The target is a bacterial protein containing a UBC core domain. Its binding site combines a strand edge, the neighboring loops and nearby helical surfaces.

Target sequence: MNLARIQDEIATARQHFDFVEGHSTTSGGVMVLIALQTIKRVYTLSVSFPESYPNVMPKVHVRRPMLQSSPHRFSNDRICFLHPTMWNPGRHNLLFVIQRTAKWLAKYEVYQETGNWPGAGIAH

Starting design, a 91-residue minibinder: NVSLRRMRRLMYRTARIIRRQTAGEDDDDGDDDDLPLQVIMKRRRASDGSLVYEALLFLGKRMFNVKLIFKPDGSTAAYRKIGNRFVRLRQ

Co-folded model of the target and the binder:
């Protein structure tokens, strides 16, 4: 795991977002806690980095609030902010993940209000 | 804190101006959703009492960094980031 890269990406993300915090895990890895405010509310999320990051896309889980039913999920609290086949290890980083997650949350709220996921093309 | 109604109103106006400014540019993705989406990146109170928000504004597949200012007198201002600078959006 490239801890130096991850710490640099955390520092970069903190320049753009108020609430980005790196935390050590019991397995010796890094988890990043993020708070994102949509127009409606604040979400707390975690980003977990796989051993082979950046070659494998990070996972994003919504920790609070508990999500209601929606498309574009891998599991109950793990969101599909980007299809894994679109992950580009040479270009994408933590800041990109946060930006895509922000878009997902905004779309999720529209879905909860209207029953329709904005941007069509429902893959999940 | 700024009310949901005031924030939505400024968001829609900001989106309208940006769509006009960027009409015919290279992101012709045929976006099937006219609804702008917004997430706050930073917020602070300026020394004059203004509430200042930096936000991501999504218009279809495009993403814009915007700055939204709510002044104590009730007026508002919106800016779009171009390069490294925020440029005032005007109707």
């Amino acid at each position: 795991m490239n801890l130096a890269r991850i710490q640099d990406e955390i520092a970069t993300a903190r320049q753009h977002f108020d609430f980005v915090e790196g935390h050590s895990t019991t397995s010796g890895g890094v988890m990043v806690l993020i708070a994102l405010q949509t127009i409606k509310r604040v979400y707390t999320l975690s980003v977990s980095f796989p051993e082979s990051y950046p070659n494998v896309m990070p996972k994003v889980h919504v920790r609070r609030p508990m999500l209601q039913s929606s498309p574009h999920r891998f599991s109950n609290d793990r969101i599909c902010f980007l299809h894994p086949t679109m992950w580009n290890p040479g270009r994408h980083n933590l800041l990109f993940v946060i930006q895509r997650t922000a878009k997902w949350l905004a779309k999720y709220e529209v879905y909860q209000e209207t029953g329709n996921w904005p941007g069509a093309g429902i893959a999940h | 804190n700024v009310s949901l109604r005031r924030m939505r109103r400024l968001m829609y106006r900001t989106a309208r101006i940006i769509r006009r400014q960027t009409a015919g540019e290279d992101d012709d993705d045929g976006d099937d959703d006219d609804l702008p989406l917004q997430v706050i990146m930073k917020r602070r109170r300026a020394s004059d009492g203004s509430l200042v928000y930096e936000a991501l504004l999504f218009l279809g597949k495009r993403m814009f960094n915007v700055k939204l200012i709510f002044k104590p007198d009730g007026s508002t201002a919106a800016y779009r980031k171009i390069g490294n600078r925020f440029v005032r959006l005007r109707q």

The binder's first strand runs along the site, pairing its backbone with target Q37 and D18. Its second strand lies against the target helix bearing Q99, A102 and K103, and its first helix covers target I39. All structures and binding effects here are computed, not measured. Each edit is made to the working design, meaning the best binder so far, and judged against it.

Q: Would the K42->R design be expected to bind better or worse than the starting design?

A: Worse, by prediction. Binder K42, on the first strand, hydrogen-bonds to the backbone of target Q15 and rests against H16 and D18. Arginine keeps the positive charge, but the model finds no reliable placement for this design, so contacts cannot explain the loss. K42 stays.

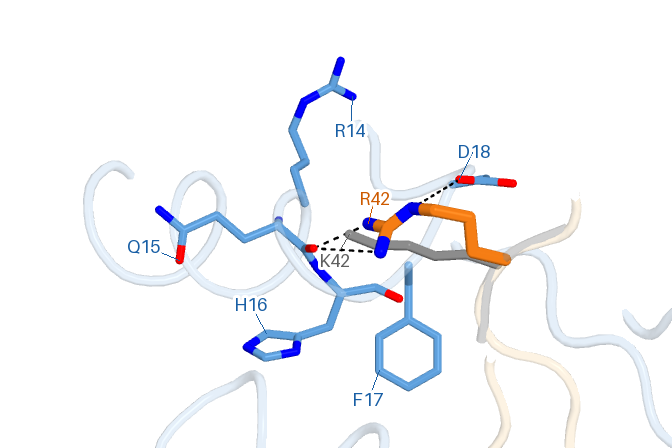
K42->R near target Q15, H16 and D18, with the old side chain in gray, the new one in orange and target residues in blue. Here and below, any dashes link polar atoms that lie close in one sampled model; a bond that most other predictions lack is treated as absent in the text.

Q: A colleague thinks L35->R weakens binding. Does the prediction agree?

A: No, it predicts stronger binding. This binder loop residue lies against target V110 as either leucine or arginine, and an unfavorable approach between binder R8 and target K40, both positive, disappears in this model. Arginine's long stem may replace leucine's nonpolar contact while its charged tip suits the surrounding water. L35->R joins the working design.

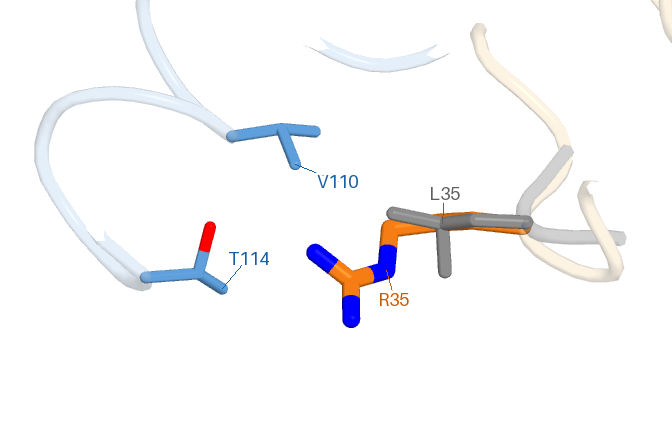
L35->R beside target V110 and T114.

Q: Where does I40->Y stand relative to the working design in predicted binding?

A: Behind it. Binder I40, on the first strand, touches target Q37 and shares a backbone hydrogen bond with it. Tyrosine keeps both and also reaches target T38 and I39. Meanwhile, binder R43 settles against target Q37 but loses its backbone hydrogen bond to D18. The larger ring may gain contact at the expense of strand alignment. I40 stays.

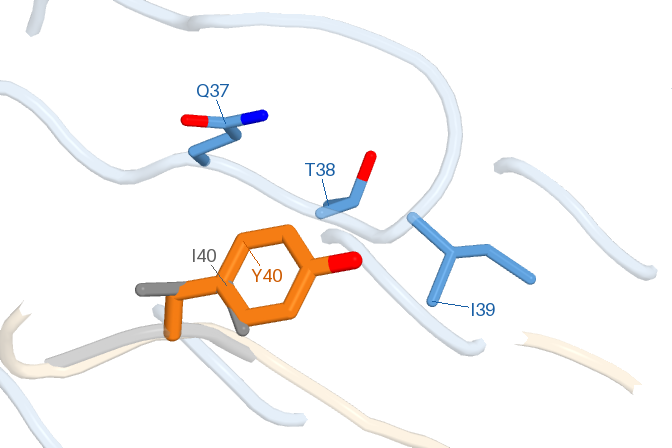
I40->Y with target Q37, T38 and I39.

Q: Assume R35->G is introduced. Is binding predicted to drop?

A: Yes, it is predicted to drop sharply. Glycine removes the loop side chain that meets target V110, and no dependable complex emerges. Both leucine and arginine reach that valine, so losing the contact, loosening the loop or both could be responsible. R35 is kept.

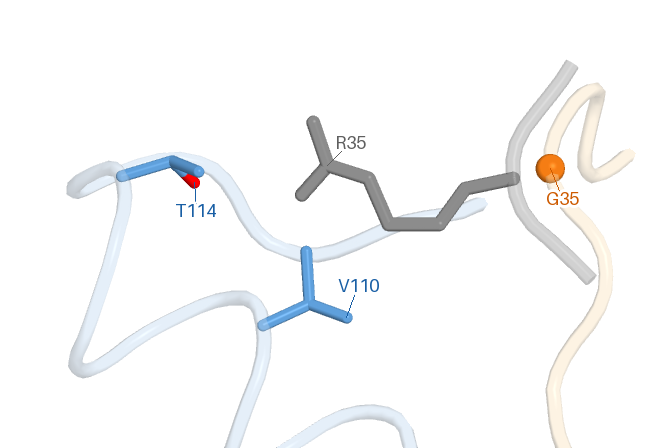
R35->G beside target V110 and T114.

Q: Would F58->Y count as an affinity-maturing edit?

A: No, predicted affinity stays about flat. Binder F58, on the second strand, lies over target A102 and K103. Tyrosine keeps the K103 contact, gives up A102 and adds a hydrogen bond to the backbone of target Q99. The gain and loss plausibly cancel, and the working design keeps F58.

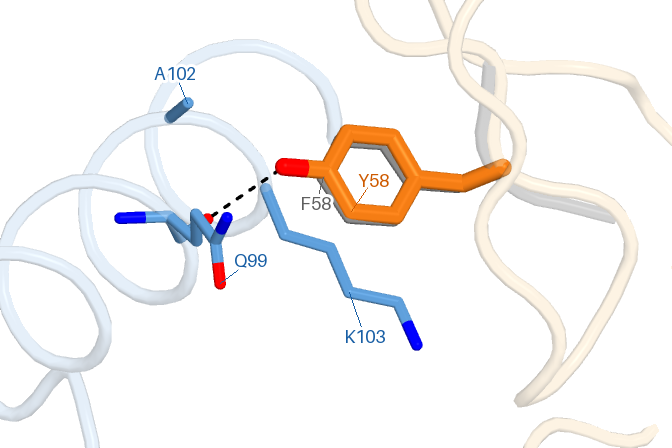
F58->Y with target Q99, A102 and K103.

Q: Would the V39->H design bind better or worse than the working design?

A: Far worse, according to the model. Binder V39, on the first strand, nestles among target L36, T38 and A102. Histidine is larger and more polar, and probably fits poorly in a space suited to valine, though the resulting complex is too uncertain to show this. V39 stays.

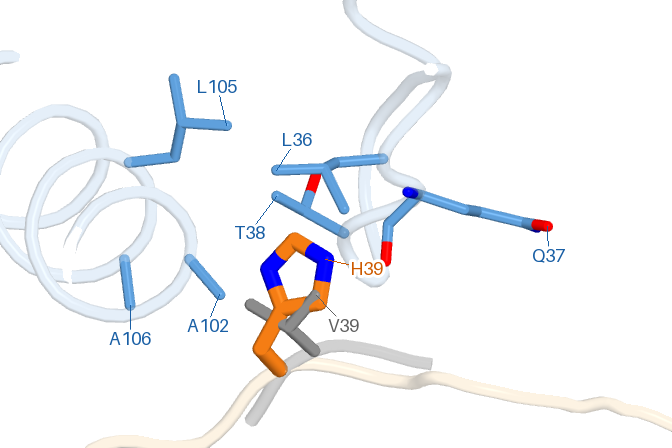
V39->H among target L36, T38, A102 and A106.

Q: Is a colleague's expectation that K42->N binds more poorly borne out?

A: Yes, computed binding is weaker. Asparagine hydrogen-bonds to the backbone of target H16 instead of Q15 and loses lysine's packing against H16 and D18. Next door, binder R43 loses its backbone hydrogen bond to target D18. The shorter side chain seems unable to span this patch as lysine does, and K42 is retained.

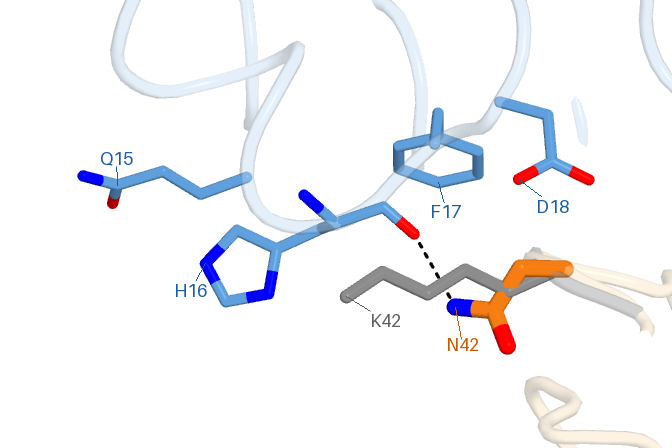
K42->N near target Q15, H16, F17 and D18.

Q: Where does the model place M41->F relative to the working design?

A: Far behind. Binder M41, on the first strand, pairs its backbone with target D18 while its side chain meets H16 and F17. With phenylalanine, the binder has no convincing position on the target. A rigid ring may not fit where flexible methionine can bend. The edit is set aside.

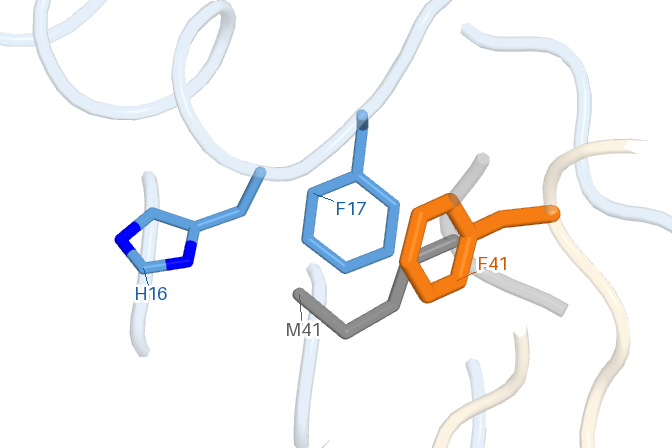
M41->F beside target H16 and F17.

Q: Suppose R43->A is made. Is binding predicted to fall?

A: No, it is predicted to stay roughly level. Binder R43, on the first strand, hydrogen-bonds to target Q37 through its side chain and to D18 through its backbone. Alanine loses the first bond and keeps the second, which suggests that the arginine side chain adds little. With no clear gain, R43 remains.

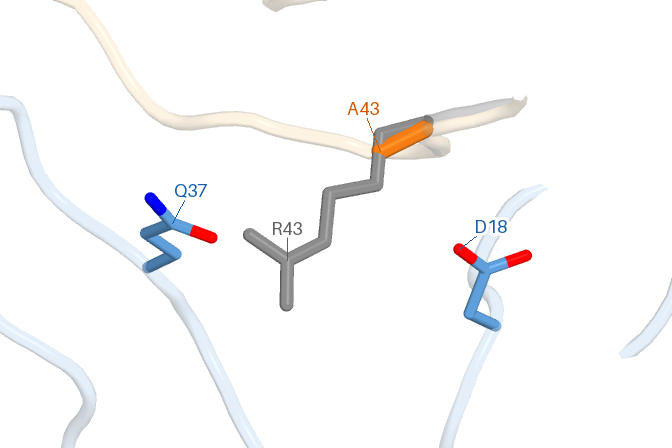
R43->A with target D18 and Q37.

Q: Would L56->S be expected to mature affinity?

A: No, it severely erodes predicted affinity. Binder L56, on the second strand, leans on target Q99, and the serine design yields no trustworthy bound structure. A small polar side chain probably leaves a gap here, and it might also support the binder's own sheet less well. L56 stays.

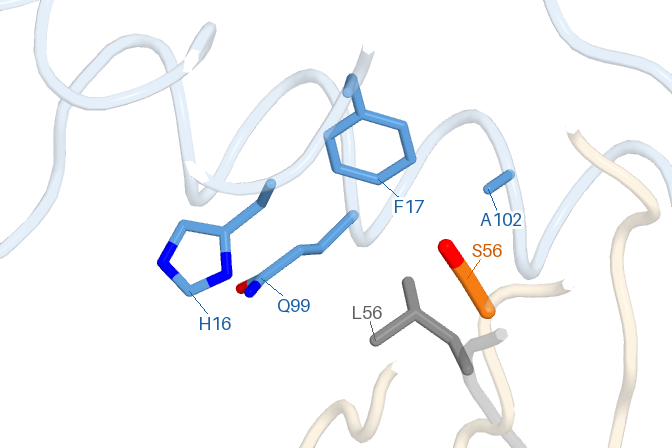
L56->S near target H16, F17, Q99 and A102.

Q: Would the M41->H design be expected to bind the target better or worse than the working design?

A: Much worse, by prediction. The model cannot settle on a complex once histidine replaces the methionine lying against target H16 and F17. Histidine and phenylalanine differ in polarity yet fare similarly, which points to their bulky rings as the likely problem. The edit is not kept.

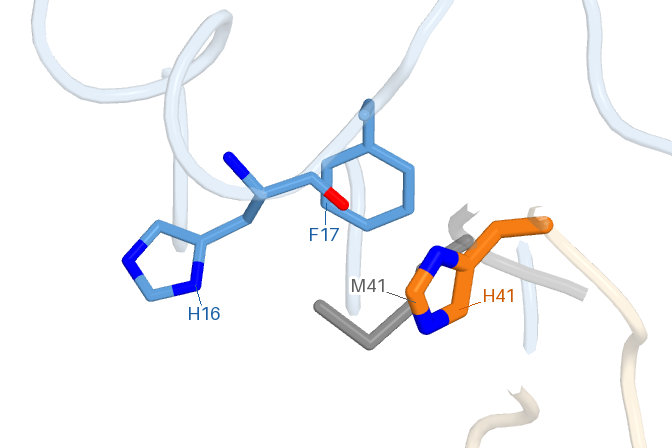
M41->H beside target H16 and F17.

Q: A colleague expects V39->E to bind more poorly than the working design. Does the model concur?

A: Yes, predicted binding is far weaker. Glutamate brings a charge to the largely nonpolar spot that valine fills between target L36, T38 and A102, and no reliable binding arrangement results. Burying that charge is probably costly. Together with the histidine result, this suggests a need for a compact, nonpolar residue, and V39 remains.

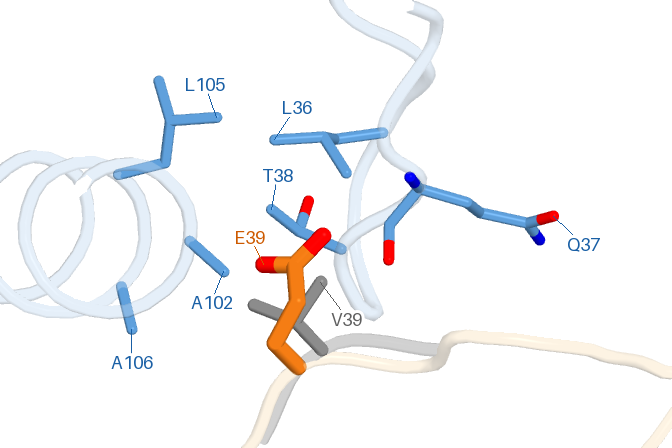
V39->E among target L36, T38, A102 and A106.

Q: Where does K42->R stand against the working design now that it carries R35?

A: Behind it in predicted binding. This time there is a complex to inspect. Arginine keeps lysine's contacts with target Q15, H16 and D18, and adds a hydrogen bond to the backbone of target R14 and a salt bridge with D18. These contacts do not explain the decline, a reminder that extra bonds in a model need not mean a better design. K42 stays.

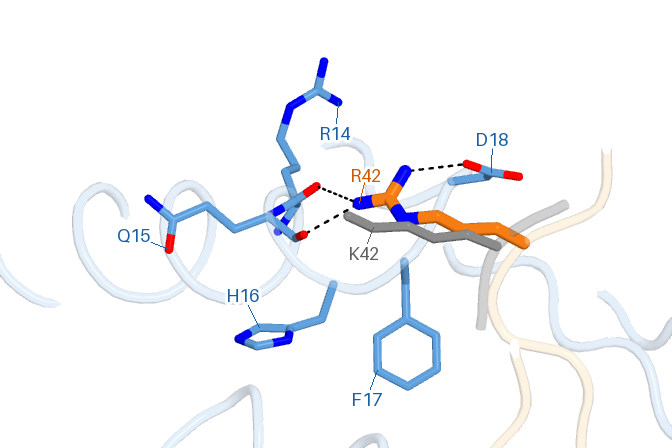
K42->R near target R14, Q15, H16 and D18.

Q: Assume K42->H is introduced. Is binding expected to drop?

A: Yes, the predicted drop is large. Histidine is shorter than lysine and mostly uncharged, so it may neither reach the backbone of target Q15 nor complement acidic D18. Its contacts cannot be read with confidence. Since arginine also falls short, charge alone is unlikely to account for the preference for K42, which is kept.

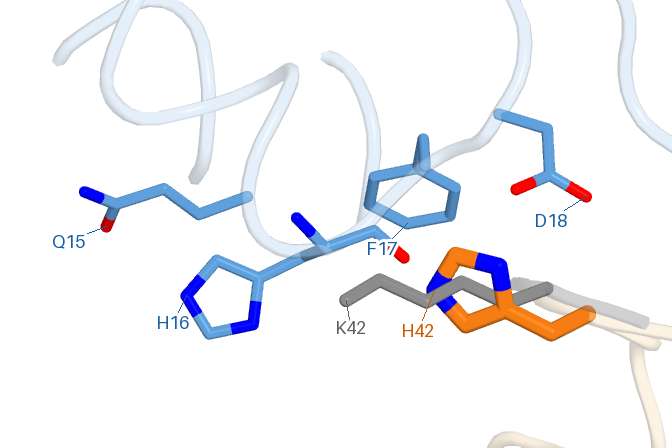
K42->H near target Q15, H16, F17 and D18.

Q: Would M41->T be considered an affinity-maturing edit?

A: Yes, predicted affinity rises greatly. Threonine keeps the backbone pairing with target D18 and the contact with F17, while giving up H16. Binder L56 now also reaches target F17. A small side chain may let the binder's sheet sit closer, consistent with the poor showing of both rings here. M41->T joins L35->R in the working design.

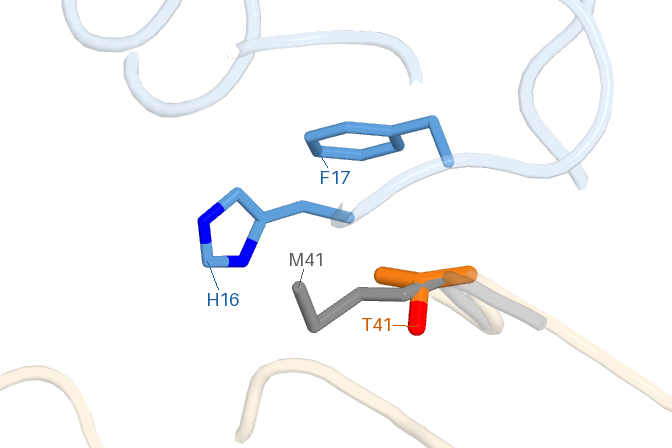
M41->T beside target H16 and F17.

Q: Would the F58->D design bind the target better or worse than the working design?

A: Far worse, as modelled. Aspartate replaces the ring covering target A102 and K103 with a short, charged side chain, and the binder's placement becomes uncertain. Since tyrosine is tolerated here, a broad aromatic surface probably matters more than a charge opposite to the target's lysine. F58 stays.

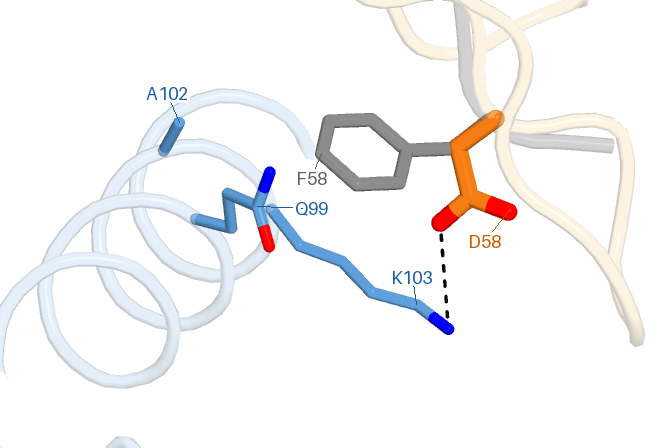
F58->D with target Q99, A102 and K103.

Q: Does Q38->L weaken modelled binding, as a colleague supposes?

A: No, modelled binding is stronger. Binder Q38, on the first strand, only grazes target T38, I39 and A106. Leucine makes close contact with target I39, and binder L4 gains a contact with target K40. Matching a nonpolar side chain to the target's isoleucine is the likely benefit. Q38->L is carried forward.

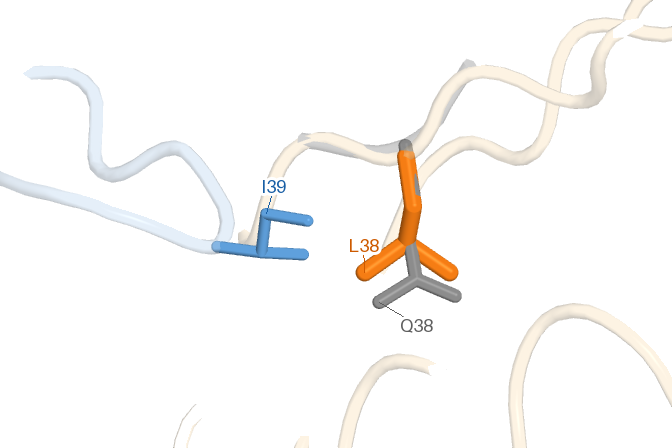
Q38->L beside target I39.

Q: Where does T41->S stand relative to the working design in predicted binding?

A: About level with it. Serine lacks threonine's methyl group but still touches target F17 and pairs its backbone with D18. Small size therefore seems to count for more here than branching does. The working design keeps T41.

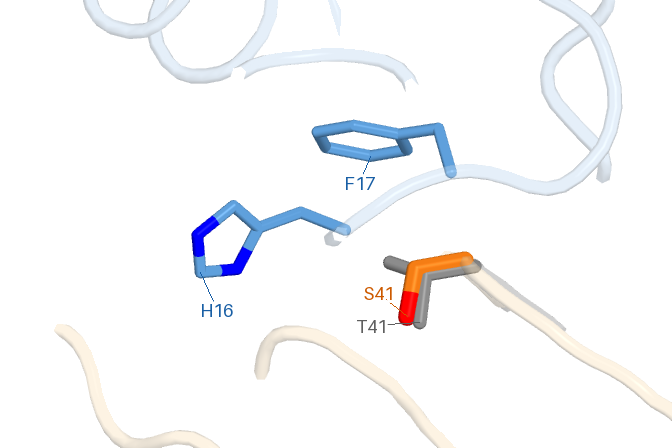
T41->S beside target H16 and F17.

The best design overall carries L35->R, Q38->L and M41->T. It is predicted to bind far better than the starting design, and its interface is modelled with confidence. In that complex, binder R35 also forms a salt bridge with target E113. Binder R8 is again close to target K40, so the earlier relief of that repulsion does not persist.

Final design: NVSLRRMRRLMYRTARIIRRQTAGEDDDDGDDDDRPLLVITKRRRASDGSLVYEALLFLGKRMFNVKLIFKPDGSTAAYRKIGNRFVRLRQ

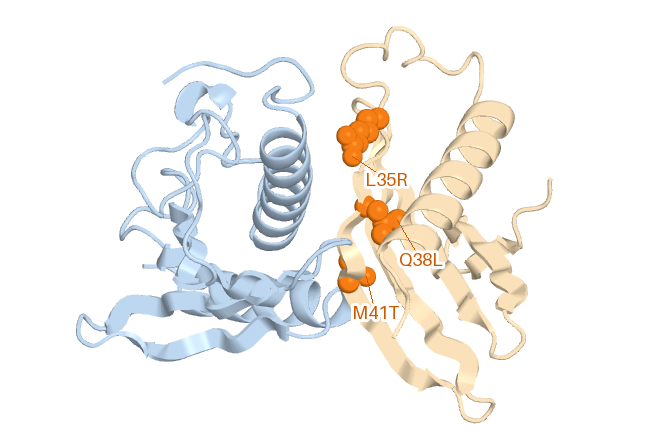
The whole final complex, with the target in pale blue, the binder in pale orange and the side chains that differ from the start as orange spheres.

Against this target, the predictions favor a binder strand whose backbone bonds to target Q37 and D18 through positions 40, 41 and 43, with side chains that let it lie close. Along that strand they favor leucine at 38 against target I39, compact nonpolar valine at 39 against target A102, isoleucine over tyrosine at 40, and a small threonine or serine at 41 beside target F17. Lysine at 42 is preferred to arginine, asparagine and histidine, while the side chain at 43 appears dispensable.

Around the strand, they favor arginine at binder position 35 by target V110 and E113, leucine at 56 against target F17 and Q99, and phenylalanine or tyrosine at 58 over target K103. The binder choices that the predictions most disfavor are glycine at 35, histidine or glutamate at 39, rings at 41, histidine at 42, and short polar replacements at 56 or 58.